# Swapping residues in a minibinder against a STAS/SEC14 domain-containing protein

The target is a STAS/SEC14 domain-containing protein from Bacillaceae.

Target sequence: MIKFKTNNIENVIEIEVEGAIMEQDIKDFEHYFEEKKAEQGKINLLMVLNGVRYSTKGLIEDFKFDKNHWDDFNKIAVVSDKKWIEFGTKVMEIFPKVEVEHFNKDEREKALAWLQ

Starting binder: GVEEFEAGTDELLKFLEGLFKKLKKVRAAGKKSSKEALDVHLRVSKFLIWLFQEADDLLAAAKDDPEARKKVKAIQDKGSKRAFEIAFEVASN

Modelled complex:
């Protein structure tokens, strides 16, 4: 499930992810993203992850969204606990971090500052 | 189930292969490719997280089914091997 959050920063979409991301969650996010892109151009994203799981159809839809919209992002901040950091860090060590940064769960305000 | 896991793995790998081919074309043309490389990195990361989580769930559900467990591990090995190959090639260039 994806929850949309209000913040005081222009061109920042803030979402909180809980439980499984389903196909419809990605379609709903795409509609919201398209509205914000039309208003503001390139988009900064803050993702607060309280656990990350995609359904198979959800991940396929996420890949379709990415194919269409990757160029519309400027910066992406990911806020998650250490449990998900350890797995993601192993994969991230292969690639330089460019325009994507990870933050711990208690660093949301730091993530918002970085997106500005 | 296991059939859906295999089909999903194959479909997601097809997306990764397409994205990787795009990156290789950009690099062969001598163009700046850092954004394409980051895109591949993020997709590989999401795919691996999904692959391992689905495999763990299916293995837990198939405790008493050695043939199902063998097939799940084979799908997981296929997917992870190819994803890591793509990741290493991206990082090497």
């Amino acid at each position: 499930m994806i929850k949309f959050k209000t913040n005081n920063i222009e061109n920042v979409i803030e979402i909180e992810v809980e439980g499984a991301i389903m196909e419809q969650d990605i379609k709903d996010f795409e509609h919201y993203f398209e509205e914000k892109k039309a208003e503001q151009g390139k988009i900064n994203l803050l993702m607060v992850l309280n656990g990350v799981r995609y359904s198979t159809k959800g991940l396929i839809e996420d890949f379709k969204f990415d194919k269409n919209h990757w160029d519309d992002f400027n910066k992406i901040a990911v806020v998650s606990d250490k449990k998900w950091i350890e797995f993601g860090t192993k994969v991230m060590e292969i690639f330089p971090k460019v325009e994507v940064e990870h933050f711990n769960k208690d660093e949301r305000e730091k993530a918002l500052a970085w997106l500005q | 189930g296991v059939e859906e896991f295999e089909a999903g793995t194959d479909e997601l790998l097809k997306f990764l292969e397409g994205l990787f081919k795009k990156l290789k074309k950009v690099r062969a043309a001598g163009k700046k490719s850092s954004k394409e490389a980051l895109d591949v990195h993020l997709r590989v990361s999401k795919f691996l997280i999904w692959l391992f989580q689905e495999a763990d769930d299916l293995l837990a559900a198939a405790k008493d089914d050695p043939e199902a467990r063998k097939k799940v591990k084979a799908i997981q090995d296929k997917g992870s091997k190819r994803a890591f190959e793509i990741a290493f090639e991206v990082a090497s260039n």

All structures and binding changes here come from computational prediction rather than measurement.

## Step 1: S45L

S45L is predicted to reduce affinity relative to the template, meaning the best design so far. The binder's Ser45, in helix 2, rests against target Val91. With leucine the complex can't be placed reliably, so crowding is only a guess.

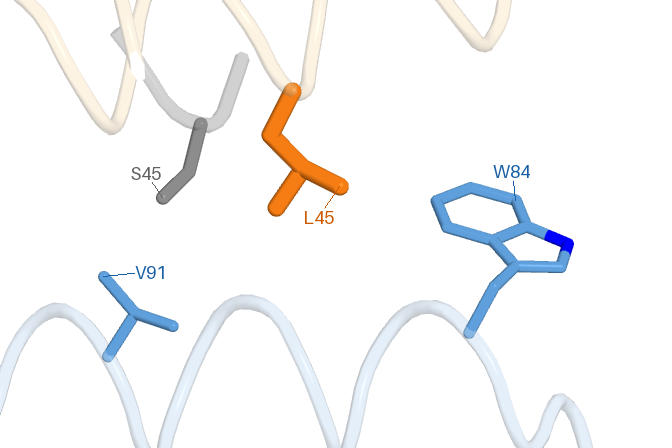
S45L near target Trp84 and Val91, with the old side chain gray, the new one orange and target residues blue. Throughout, dashed lines are the polar contacts of just the one model drawn; only those that persist from model to model count as bonds in the text.

## Step 2: D39T

Swap in D39T and you get a weaker predicted binder. Asp39, in helix 2, touches target Trp70 and sits near the like-charged Asp66. Removing that repulsion sounds helpful, but the threonine variant has no dependable pose to explain the loss.

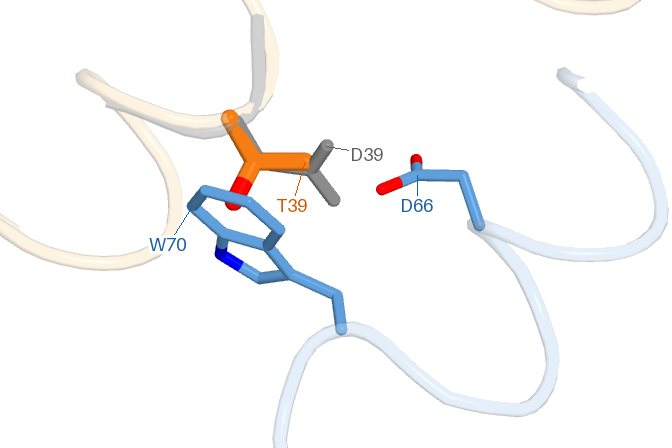
D39T laid onto the earlier pose, beside target Asp66 and Trp70.

## Step 3: K25A and K35R

For K25A with K35R, predicted binding is higher. Position 25, in helix 1, has no steady target contact either way. In helix 2, Arg35 keeps the lysine's hydrogen bonds involving the backbone at target Trp70 and Phe73, loses its Asp71 contacts and Trp70 packing, and adds a salt bridge to Glu99. That bridge may help, but neither swap is tested alone. Both enter the template.

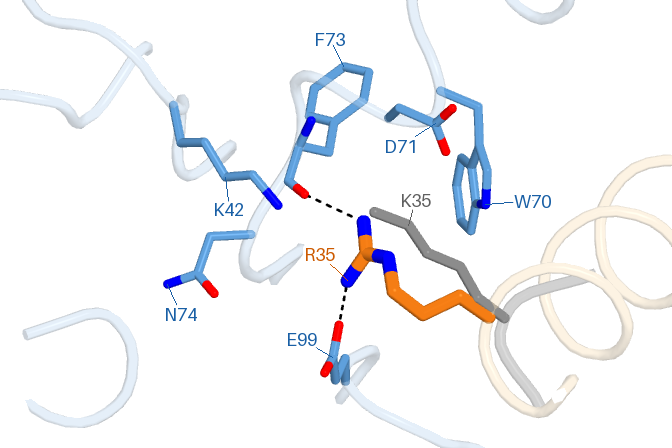
K35R with target Lys42, Trp70, Asp71, Phe73, Asn74 and Glu99.

## Step 4: L38F and A87E

In the presence of L38F and A87E, modelled binding appears diminished. Leu38, in helix 2, lies against target Trp70, Val98 and Val100, while phenylalanine trades Val100 for Val91 and Phe95. In helix 3, Glu87 loses the alanine's contact with target Phe95. Either the bulkier ring or a charge beside a greasy patch could be responsible.

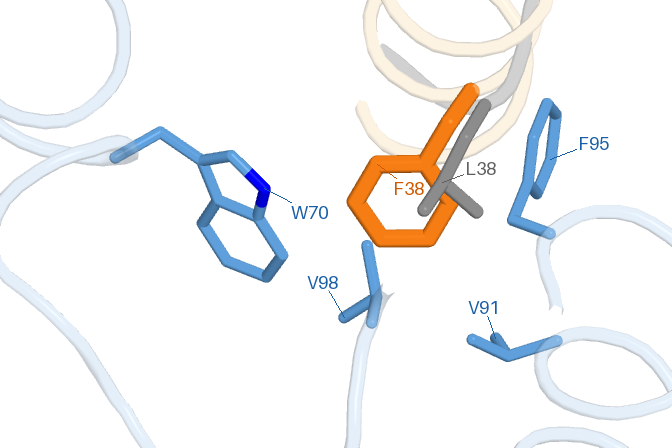
L38F with target Trp70, Val91, Phe95 and Val98, the old binder laid onto the new pose.

## Step 5: L12Y

When L12Y goes into the template, predicted binding declines sharply. Leu12, in helix 1, nestles against target Leu59, Ile60 and Phe63. The tyrosine variant's placement is uncertain, but a large ring with a polar tip plausibly fits this hydrophobic patch poorly.

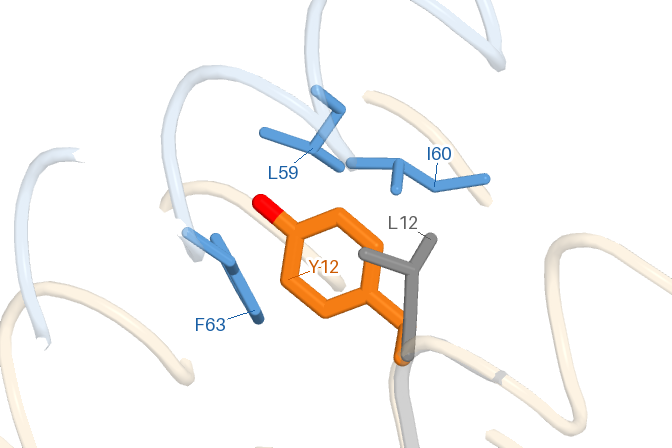
L12Y laid onto the earlier pose, against target Leu59, Ile60 and Phe63.

## Step 6: R35W

The R35W variant is a worse predicted binder than the template. Tryptophan leans on target Asn68, Trp70 and Phe95, giving up the arginine's hydrogen bonds and Glu99 salt bridge. The pose shifts, and binder Leu38 leaves target Trp70, Val98 and Val100. The new packing apparently can't cover those losses.

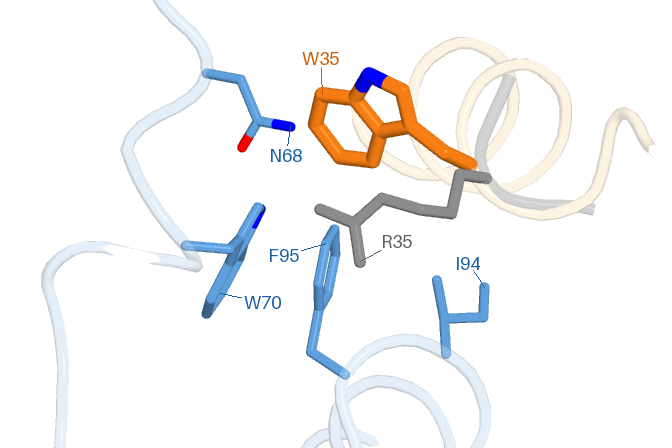
R35W with target Asn68, Trp70, Ile94 and Phe95, the old binder laid onto the new pose.

## Step 7: L12F

Compared with the template, L12F is predicted to reduce affinity. Phenylalanine keeps the leucine's contacts and adds target Thr56, but binder Glu11 and Phe15 lose target Ile60 and Lys64, respectively. As with tyrosine, the ring may be too bulky, here displacing its neighbours.

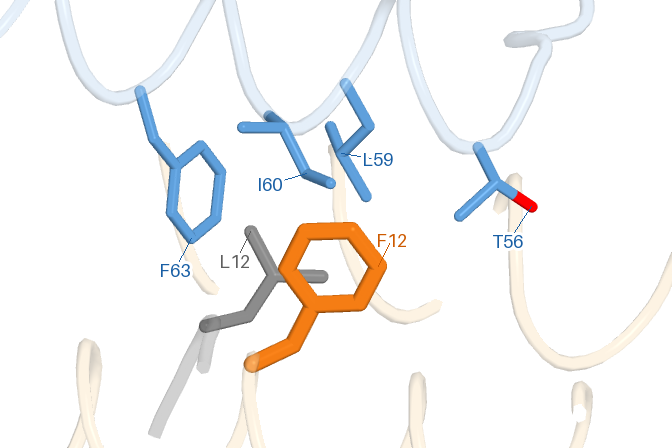
L12F among target Thr56, Leu59, Ile60 and Phe63.

## Step 8: L12D and R43Q

Put in L12D and R43Q and the binder is expected to end up much weaker. Aspartate brings charge to Leu12's hydrophobic site, and glutamine can't form the salt bridges that Arg43, in helix 2, makes with target Asp62 and Asp66. No trustworthy pose emerges, and the two effects can't be separated.

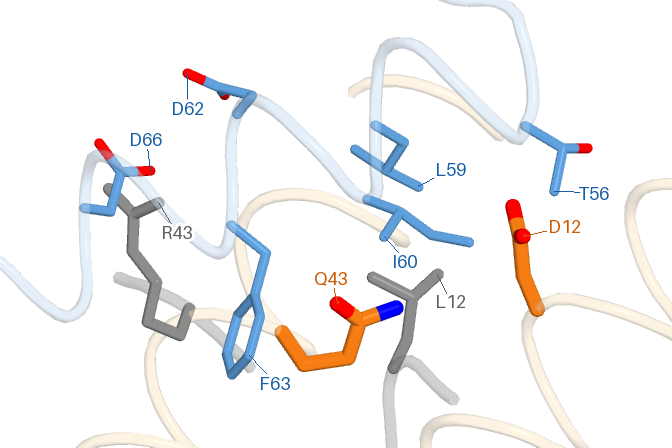
L12D and R43Q with target Thr56, Leu59, Ile60, Asp62, Phe63 and Asp66.

## Step 9: R43F

For R43F, computed binding is higher. Phenylalanine gives up the arginine's salt bridges and its hydrogen bond to the target Asp62 backbone, keeping only the Phe63 contact. The pose shifts, and binder Glu11 gains a hydrogen bond to target Thr56. Aromatic packing in this new seating seems to be worth more than the charge pairs. Phe43 joins the template.

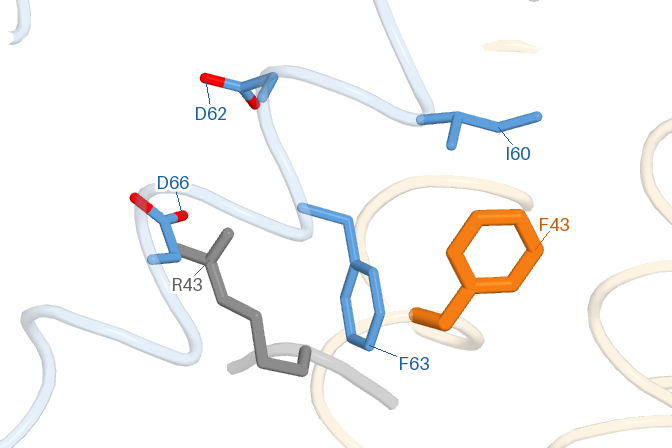
R43F beside target Ile60, Asp62, Phe63 and Asp66.

## Step 10: I49F

With I49F present, predicted binding appears about the same. Ile49, in helix 2, meets target Trp84 and Ile85, and phenylalanine also reaches Tyr54. Binder Ser45 loses its hydrogen bond to the target Gly88 backbone, possibly cancelling the gain. The template keeps isoleucine.

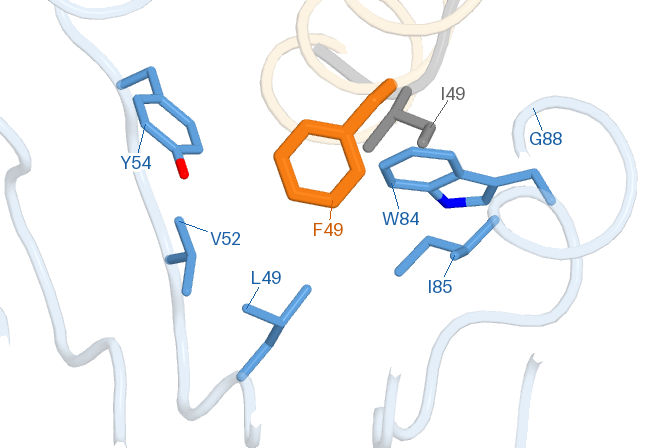
I49F with target Leu49, Val52, Tyr54, Trp84, Ile85 and Gly88.

## Step 11: H41L

When H41L is introduced, modelled binding holds roughly steady. His41, in helix 2, touches target Val91, Ile94 and Phe95, whereas leucine touches only Phe95. New contacts from binder Phe43 to target Ile60 and binder Trp50 to target Thr56 may compensate. Histidine stays.

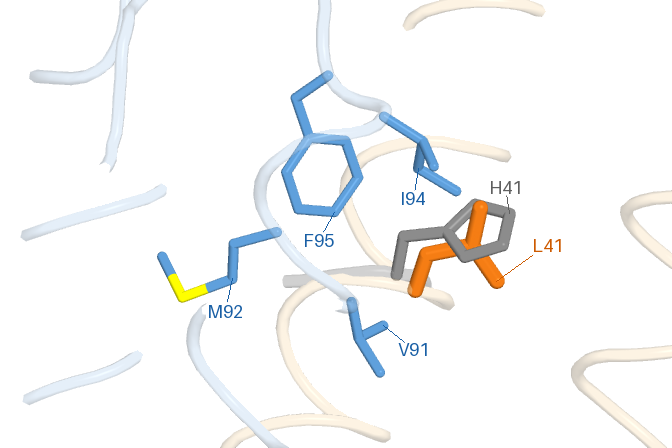
H41L near target Val91, Met92, Ile94 and Phe95.

## Step 12: L38P

The L38P variant is predicted to be a far worse binder than the template. Leu38 now lies against target Trp70 and Phe95, and proline holds on to neither. Lacking a backbone NH, proline may also distort helix 2.

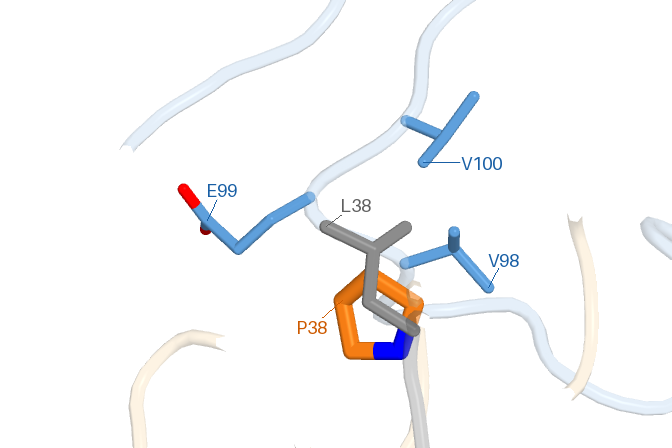
L38P with target Val98, Glu99 and Val100, the old binder laid onto the new pose.

## Step 13: F15Y

F15Y is predicted to enhance affinity greatly over the template. Both rings, in helix 1, contact target Ile60 and Phe63, and the hydroxyl has no evident partner, so the local contacts don't explain the gain. A subtle reseating might: binder His41 gains a hydrogen bond to the target Val91 backbone and a contact with Met92, while binder Phe43 reaches target Leu59. Tyr15 is carried forward.

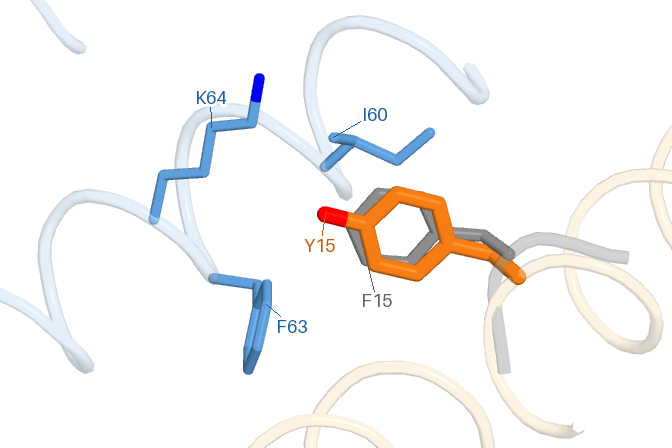
F15Y beside target Ile60, Phe63 and Lys64.

## Step 14: K24Q and F43S

Swap in K24Q and F43S and the predicted binder is much weaker. Position 24, in helix 1, makes no lasting target contact before or after. Ser43 still touches target Phe63 but loses Leu59. The missing ring is the likelier cause, though the pairing leaves that unproven.

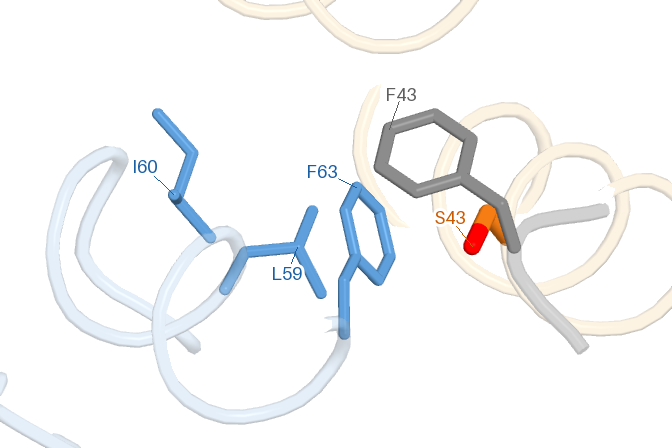
F43S with target Leu59, Ile60 and Phe63.

## Step 15: K32D and L38K

For K32D with L38K, computed binding is much lower. Position 32, in a binder loop, has no steady target contact in either form. Lys38 keeps target Phe95 but loses Trp70. A charge between these aromatics looks costly, although this step alone can't assign blame.

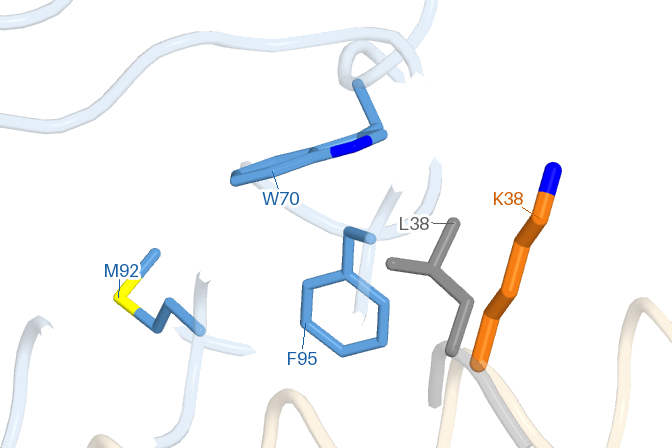
L38K with target Trp70, Met92 and Phe95.

## Step 16: L38K

With L38K alone, predicted binding appears greatly diminished, so K32D isn't needed for the drop. Position 38 again loses target Trp70, and binder His41 lets go of target Val91 and Met92. Taken with proline, this suggests the site wants a helix-friendly hydrophobic residue.

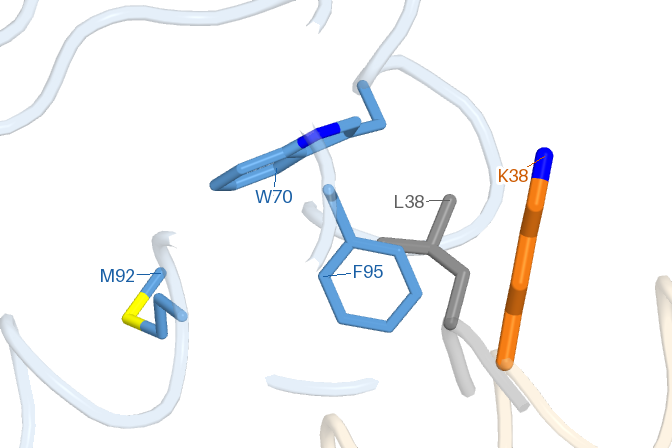
L38K near target Trp70, Met92 and Phe95.

## Step 17: V44S

When V44S enters the template, modelled binding declines steeply. Val44, in helix 2, sits against target Val91, which serine only grazes. A smaller, polar side chain probably leaves that hydrophobic surface poorly covered.

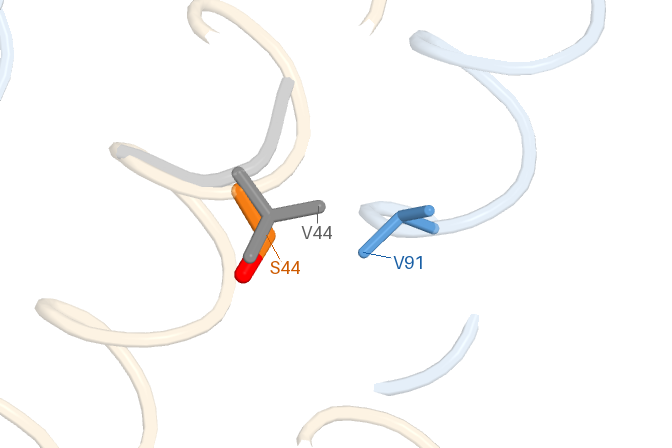
V44S next to target Val91.

## Step 18: A37H and F43L

The variant with A37H and F43L is a far worse predicted binder than the template. In helix 2, His37 has only a marginal hold on target Phe95, which the alanine rests against. Leu43 keeps target Phe63 but, like serine, loses Leu59. Binder His41 also leaves target Val91 and Met92. Either swap could be responsible.

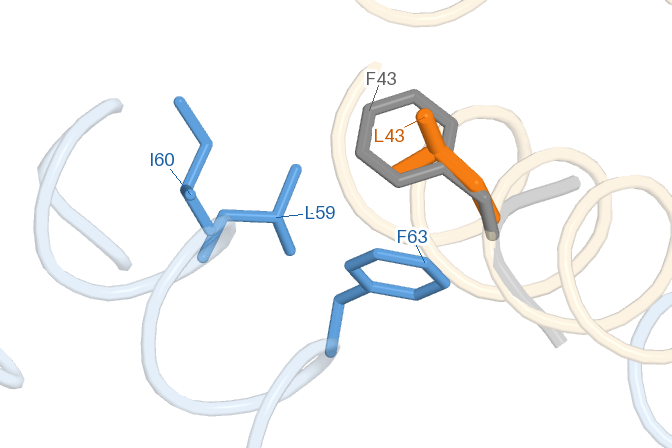
F43L with target Leu59, Ile60 and Phe63.

## Step 19: S45L

On the current template, S45L is predicted to reduce affinity sharply. Ser45 hydrogen-bonds to the target Gly88 backbone and fits against Gly88 and Met92. Leucine adds Val91 but can't make that bond, and binder Ala37 and Leu38 lose target Phe95 and Trp70, respectively. Its bulk may wedge the helices apart, which would also fit step 1.

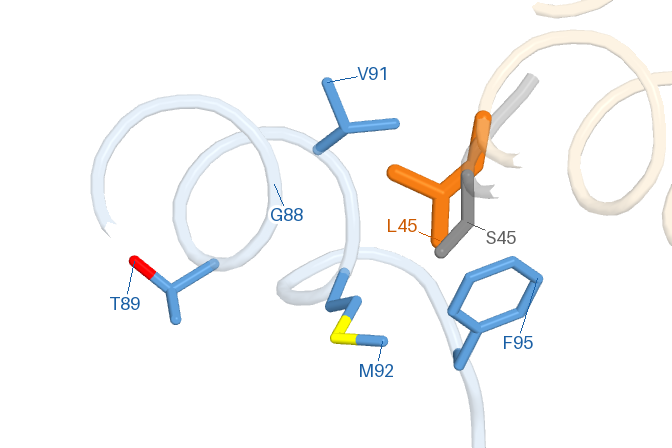
S45L with target Gly88, Thr89, Val91, Met92 and Phe95.

## What this target wants from a binder

The best design carries F15Y, K25A, K35R and R43F. It is predicted to bind far better than the start, with a confidently modelled interface.

Final binder: GVEEFEAGTDELLKYLEGLFKKLKAVRAAGKKSSREALDVHLFVSKFLIWLFQEADDLLAAAKDDPEARKKVKAIQDKGSKRAFEIAFEVASN

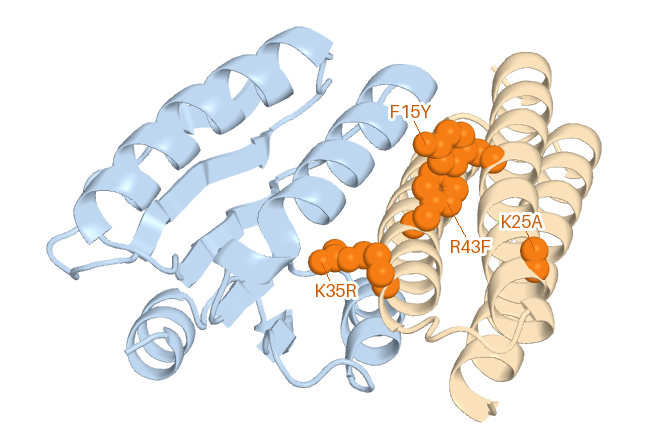
The final complex, with the target pale blue, the binder pale orange and side chains that differ from the start as orange spheres.

The predictions favor hydrophobic cover over two target patches. Against target Leu59, Ile60 and Phe63, they prefer leucine at binder position 12, tyrosine at 15 and phenylalanine at 43. Against target Trp70, Val91 and Phe95, they favor leucine at 38 and valine at 44, with a small serine at 45 facing target Gly88. Position 41 accepts histidine or leucine, and 49 accepts isoleucine or phenylalanine.

Polar contacts complete the modelled interface. Binder Arg35 and Asp39 engage target Lys67, binder Lys46 pairs with target Asp62 and Asp66, and binder Glu11 hydrogen-bonds to target Thr56, though the last two binder positions are never varied.

The predictions argue against aromatic rings at 12, tryptophan at 35, lysine or proline at 38, threonine at 39, serine at 44 and leucine at 45. Shrinking Phe43 also looks risky, but that evidence comes only from paired swaps.